Interviewer: The target is a glutathione S-transferase from Actinomycetota: MTTSTPILHITERSLWEAARARGTYEMSTRGRTLQEEGFIHCSTRAQLPRTAAFYEGVDDLVVLVVDPSRLDAPVKYEAAKPGGEEFPHVYGPIPVDAVVDVETWD

The starting nanobody, numbered sequentially rather than by an antibody scheme, is: QVQLVESGGGLVRTGGSLRLSCAASGSLEYNQNMKWYRQAPGLQREWIATILRSGTTNYASSVEGRFTGSRENEETVYLYLNNLEPEDTAVYYCEVFVWLPNEAYWGQGTQVTVSS

Predicted starting complex, target first:
């Protein structure tokens, strides 16, 4: 397989189900919309456990496995602070067709 | 670590204009979209605009067409408030959300009062 490495987005199942009905996923993190935040926060596979820690106590989480090659929007790897860890940010909606798998997060 | 200071608020008549500014200091350097919210007395804080690092600005429908965001540099943004109405009376806040550790940083706010 020579496709790009997937990026991951942890979210509530209910938000994903709403996006499936609409055709695009437009939430960012912890209730902030794409429009409000400016991009969708994502993680690499290695980063996911650390990101998931911010969802402690939230039930029914899923992980969207996103194929970046299916995105229309740019993906930028950015840190919040100088020298900080860079995370993938999607600067636009994620088409449902770009989500190639949905994993349960316990 | 990040401090935000809003300025430019004041008392204006209906139909008037103001320019708000937000200046960031501290560890805020890059990858930060700067956002404007407002809170009228007795209401929940309302998102009104997000100014991306690129300068592109997203607006809430309640202010689109009347408010214009702009970015001077990585630390300073403006919000131009035009055709102000009494319903625009609120404390206006700027905000930066830092993904890790998942924290919002808020300024102290600047009061905008629109008289009829």
């Amino acid at each position: 397989m020579t496709t790009s490495t997937p990026i991951l987005h942890i979210t509530e199942r209910s938000l994903w189900e709403a996006a499936r009905a609409r055709g695009t996923y437009e939430m960012s993190t912890r209730g902030r919309t794409l429009q409000e935040e400016g991009f969708i926060h994502c993680s690499t596979r290695a980063q996911l456990p650390r990101t998931a820690a911010f969802y402690e106590g939230v039930d029914d989480l899923v992980v969207l496995v996103v194929d970046p090659s299916r995105l229309d929007a740019p993906v930028k790897y950015e840190a919040a602070k100088p020298g900080g860890e860079e995370f993938p940010h999607v600067y636009g909606p994620i088409p449902v067709d770009a989500v190639v798998d949905v994993e349960t997060w316990d | 670590q990040v401090q935000l200071v809003e300025s430019g608020g004041g008392l204006v008549r209906t139909g008037g204009s103001l320019r708000l500014s937000c200046a960031a200091s501290g560890s805020l350097e890059y990858n930060q979209n700067m956002k404007w919210y407002r809170q009228a007395p007795g209401l929940q804080r309302e998102w009104i605009a997000t100014i991306l690092r690129s300068g592109t600005t997203n607006y809430a429908s309640s202010v689109e067409g009347r408010f214009t965001g702009s970015r001077e540099n990585e630390e300073t943004v403006y919000l131009y408030l035009n055709n102000l109405e009494p319903e625009d009376t609120a404390v206006y806040y700027c905000e930066v959300f830092v993904w890790l550790p998942n924290e919002a940083y808020w300024g102290q706010g600047t009061q905008v009062t629109v008289s009829s």

Designer: All structures and binding outcomes here are computer predictions, not measurements.

Interviewer: The first mutant combines S27K, F97K and W99I. Binder S27 grazes target P82. In CDR3, F97 rests on target T29, R32 and E37, and W99 on target T29, H41, T51 and F87. What's the predicted effect?

Designer: Negative. No reliable pose emerges, perhaps because two aromatic packing surfaces disappear. The starting design stays.

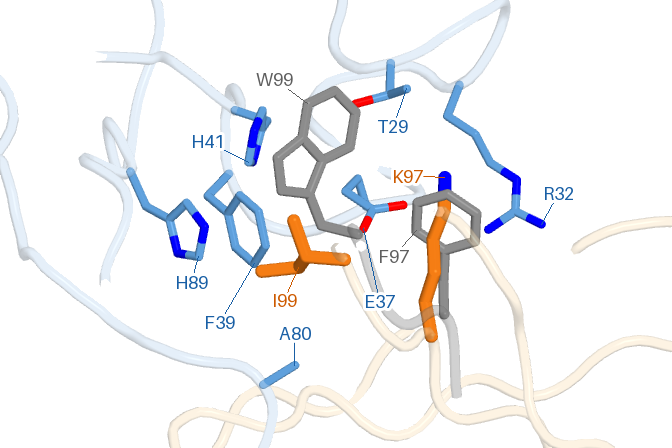
Binder edits W99I and F97K, old side chains gray and new ones orange, with target residues including T29, R32, E37 and H41 in blue. The close-ups each come from a single predicted structure, whose polar contacts are dashed; the text goes by what most predictions agree on, which may be fewer bonds.

Interviewer: Binder E29 touches target P82, K35 forms a salt bridge with target E37 near target R32, and Y59 makes a backbone hydrogen bond to target Q35. Is the E29R, K35R, Y59K mutant a stronger or weaker candidate?

Designer: Neither; predicted binding seems equivalent, so it isn't kept. Contacts fade at binder positions 29 and 59, but R35 preserves the bridge and hydrogen-bonds to the backbone of target E36 and E37, possibly compensating.

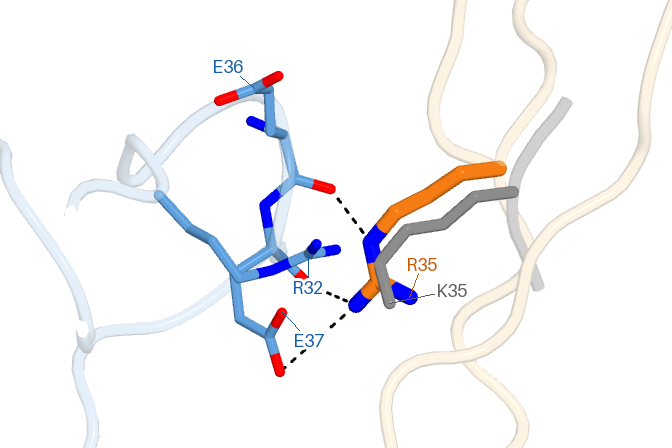
Binder edit K35R beside target R32, E36 and E37.

Interviewer: Characterise N58I with F97Q. Binder N58 hydrogen-bonds to target Q35's backbone, while F97 covers target T29, R32 and E37.

Designer: Unfavourable: predicted binding suffers greatly, with no dependable pose. Isoleucine's side chain cannot hydrogen-bond and glutamine lacks a ring; either could matter.

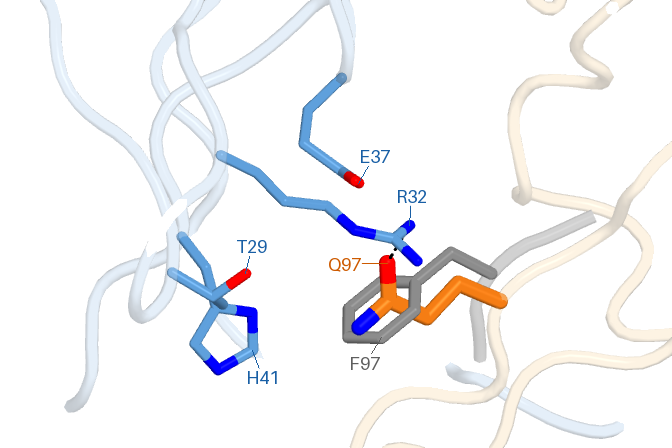
Binder edit F97Q among target T29, R32, E37 and H41.

Interviewer: Binder Y30 leans on target K81, and L52 brushes target G38. Tell me plainly whether Y30H with L52S helps or harms.

Designer: It harms predicted binding badly. The pose becomes uncertain, and those modest contacts don't explain why.

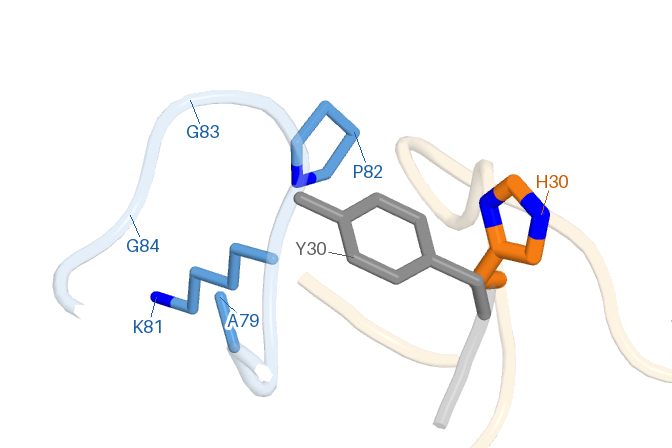
Binder edit Y30H, overlaid on the earlier pose, near target K81 and P82.

Interviewer: Y30R and K35Y change the binder residues meeting target K81 and E37. Their effect?

Designer: Negative, strongly, with no convincing pose predicted. Tyrosine cannot keep the salt bridge, and arginine may repel target K81.

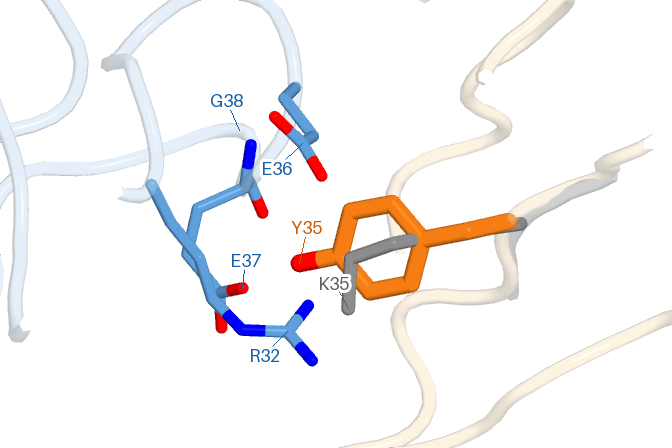
Binder edit K35Y, overlaid on the earlier pose, near target R32, E36 and E37.

Interviewer: S27V and Y30D alter CDR1 where it meets target P82 and K81. Stronger or weaker?

Designer: Neither, by prediction, so the start stands. Both new residues touch target K81, D30 bonds backbone to backbone with target A80, and binder N31 hydrogen-bonds to target E78. Losses, including binder Y37's bond to target R32, may offset this.

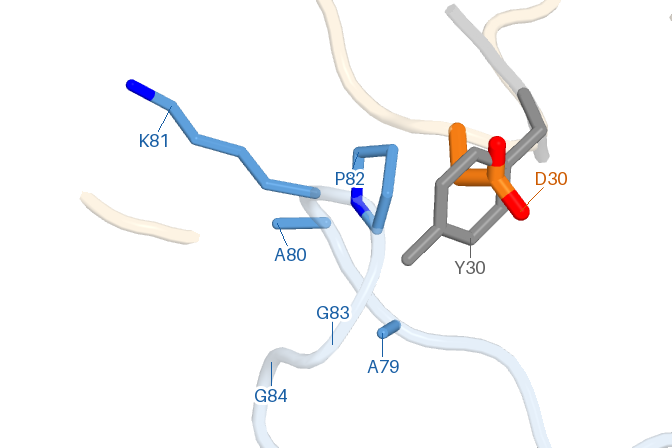
Binder edit Y30D beside target A80, K81 and P82.

Interviewer: Binder K35 pairs with target E37, while T50 and N58 bond to the backbone of target E36 and Q35 respectively. How would you characterise K35R, T50Y and N58L?

Designer: Very unfavourable for predicted binding, with no settled pose. K35R is tolerated in an earlier mutant, so I suspect tyrosine's bulk or leucine's inability to hydrogen-bond.

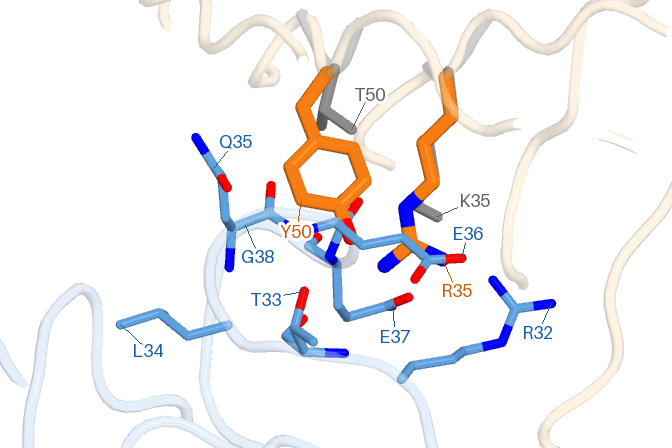
Binder edits K35R and T50Y, overlaid on the earlier pose, near target Q35, E36 and E37.

Interviewer: Next, K35R at that salt bridge joins L52Q and A104M, whose original residues skim target G38 and R32. Help or harm?

Designer: Severe harm is predicted, and the binder can't be placed reliably. Such light contacts offer no clear explanation.

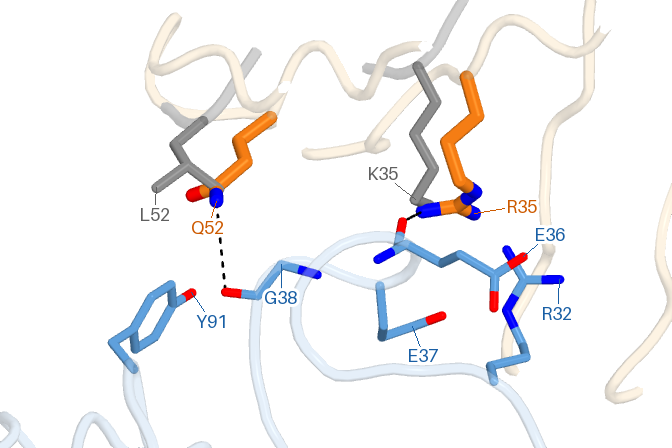
Binder edits K35R and L52Q with target R32, E37, G38 and Y91.

Interviewer: Binder F97 sits on target T29, R32 and E37, and L100 on target R50, F54 and F87. What do F97W and L100P do?

Designer: Positive: a large predicted gain makes this the best design so far. W97 keeps the old contacts and adds target R30 and H41, while P100 retains target F54 and F87. Binder W99 trades target F87 for R30, F54 and Y55. The larger ring may fill the surface better and proline may stiffen CDR3, but neither edit is tested alone.

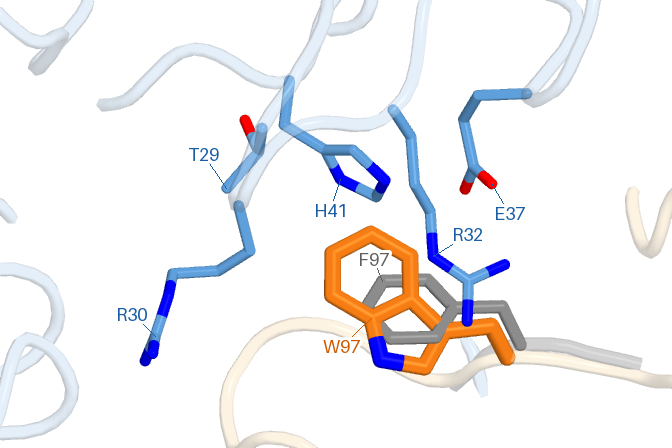
Binder edit F97W among target T29, R30, R32, E37 and H41.

Interviewer: In that design, binder E29 touches target A79, A80 and K81, and P101 touches target F54. Is adding E29D and P101T stronger or weaker?

Designer: It looks equivalent in the prediction, and isn't kept. D29 retains only target K81, while T101 still meets target F54. A new hydrogen bond from binder W99 to target Y55 may balance the losses.

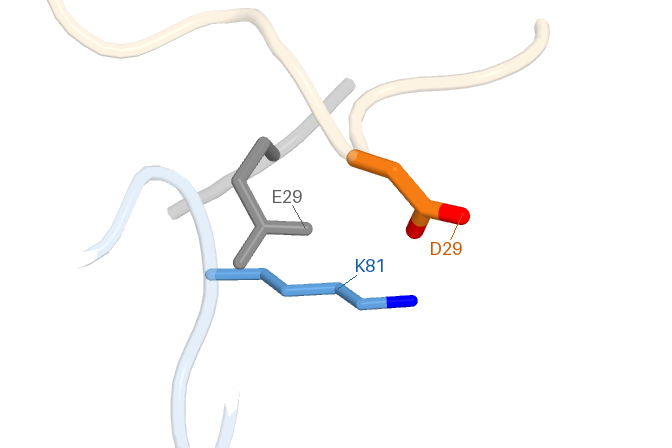
Binder edit E29D near target K81, with the old binder overlaid on the new pose.

Interviewer: Characterise Y30G, Q32I and P101T. Binder Y30 now lacks a steady partner, Q32 bonds to target A80's backbone, and P101 meets target F54.

Designer: Unfavourable: predicted binding drops sharply. G30 has no steady contact, I32 touches target A80 without the bond, and T101 keeps target F54. Both CDR3 residues W97 and W99 lose target R30, and W99 loses target Y55, which may contribute.

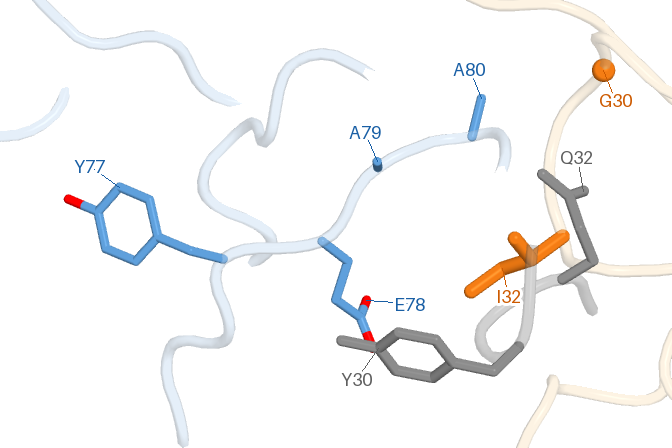
Binder edits Q32I and Y30G near target E78, A79 and A80.

Interviewer: Binder L28 grazes target A80 and P82, T50 bonds to target E36, and P101 meets target F54. Do L28Y, T50N and P101V help or harm?

Designer: They harm predicted binding considerably. Y28 finds no stable partner, and V101 keeps target F54. N50 bonds to the backbone of target E36 and E37, but binder N58 loses target Q35, possibly a poor exchange.

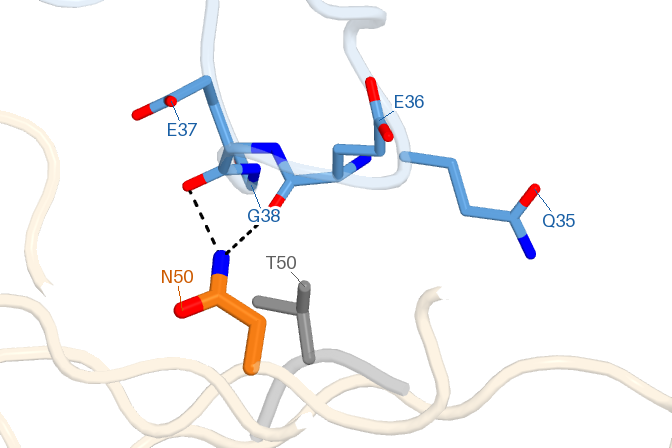
Binder edit T50N beside target Q35, E36 and E37.

Interviewer: Now come Y30G, N31A and Q32I. Binder Y30 has no regular contact, N31 touches target E78, and Q32 bonds to target A80. In a word?

Designer: Positive. Predicted binding improves, and all three edits carry forward. G30 and A31 only skim the target, but I32 nestles against target F39, E78 and A80, bonding backbone to backbone with the last. Binder V98 gains target K81. Since Y30G and Q32I fare badly alongside P101T, the benefit seems to depend on N31A, retaining P101, or both.

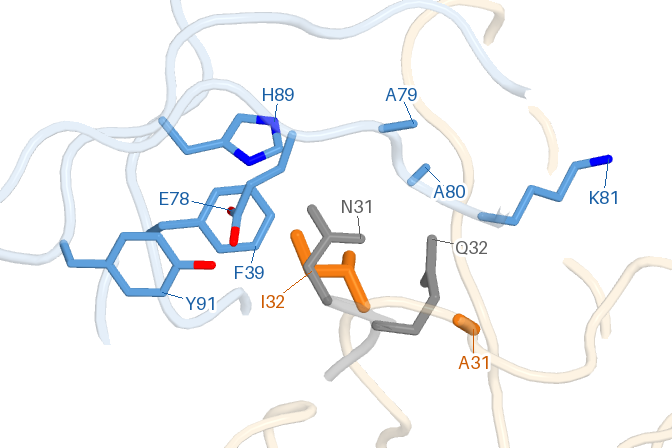
Binder edits Q32I and N31A with target F39, E78, A80 and K81.

Interviewer: Binder K35 still pairs with target E37, and R53 brushes target A79 and A80. Is the K35L, R53E mutant stronger or weaker?

Designer: Much weaker, the prediction suggests, with no trustworthy pose. Losing the salt bridge is a plausible cause, though R53E may contribute.

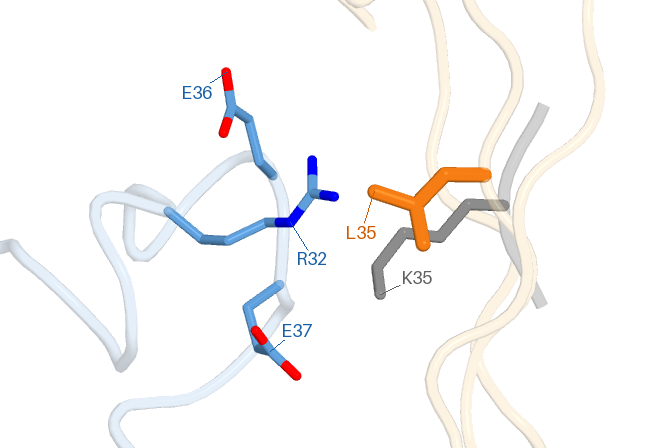
Binder edit K35L beside target R32, E36 and E37.

Interviewer: Characterise T50V with L52Y. Binder T50 bonds to target E36's backbone, and L52 now rests against target Y91.

Designer: Unfavourable: computed binding suffers heavily, and the pose is unresolved. Valine lacks threonine's hydroxyl, and tyrosine may crowd target Y91.

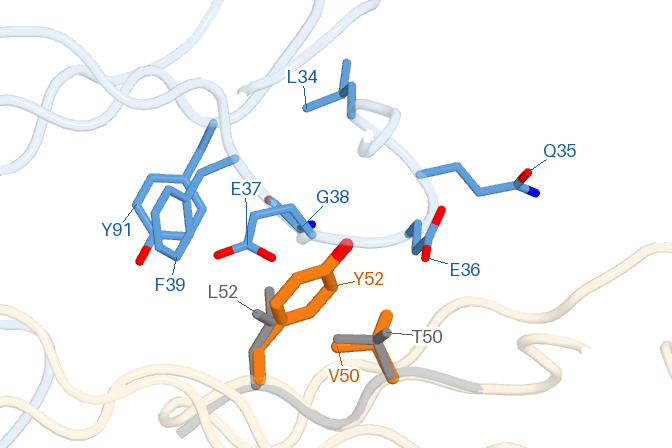
Binder edits L52Y and T50V, overlaid on the earlier pose, near target E36, G38 and Y91.

Interviewer: Binder S27 grazes target K81, I32 meets target F39, E78 and A80, and N33 bonds to target E37's backbone. Do S27E, I32L and N33F help or harm?

Designer: They greatly harm predicted binding, leaving no clear pose. Phenylalanine cannot supply asparagine's hydrogen bond, and leucine may fit less well.

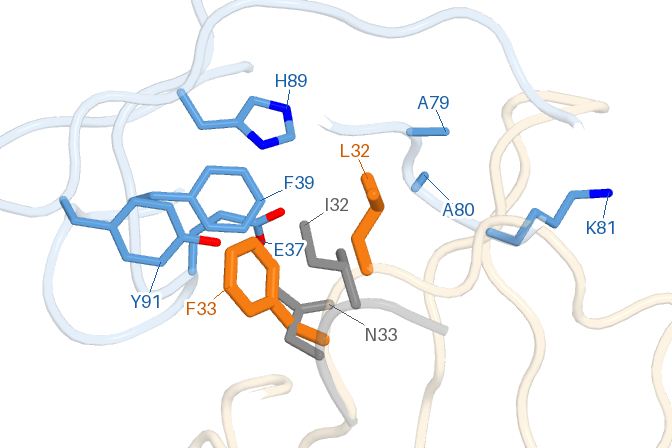
Binder edits I32L and N33F, overlaid on the earlier pose, near target E37, F39 and A80.

Interviewer: Which design is best overall?

Designer: The one carrying Y30G, N31A, Q32I, F97W and L100P, predicted to bind far better than the start, with a confidently modelled interface: QVQLVESGGGLVRTGGSLRLSCAASGSLEGAINMKWYRQAPGLQREWIATILRSGTTNYASSVEGRFTGSRENEETVYLYLNNLEPEDTAVYYCEVWVWPPNEAYWGQGTQVTVSS

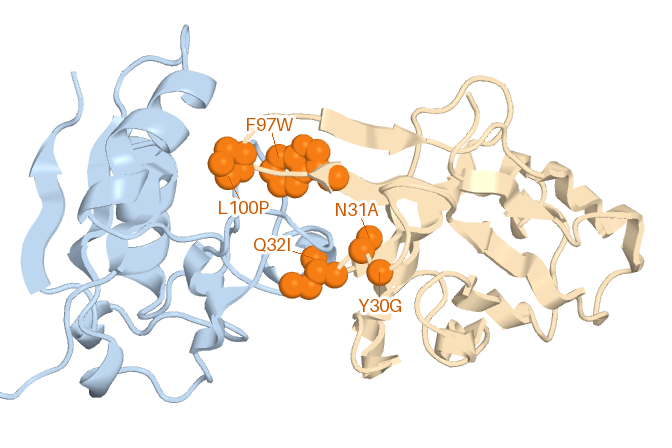
The final complex, target pale blue and binder pale orange, with side chains that differ from the start as orange spheres.

Interviewer: What does this target want from a binder?

Designer: The predictions favour broad aromatics and compact rings in CDR3. Binder W97 covers target T29, R30, R32 and E37, W99 reaches target H41, F54 and Y55, and prolines 100 and 101 meet target F54. In CDR1, they favour hydrophobic I32 against target F39 and A80, with small residues just before it.

They also favour keeping a polar network around target Q35, E36 and E37: a positive side chain at binder position 35, and hydrogen bonds from binder N33, Y37, T50 and N58. Nearby, binder W47 adds packing and binder E95 pairs with target R32.

Mutants that remove the ring at binder position 97 or the charge at 35, or put hydrophobic side chains at 33, 50 or 58, are all predicted to bind worse. Those changes look best avoided, although each comes with other edits, so individual blame remains an inference.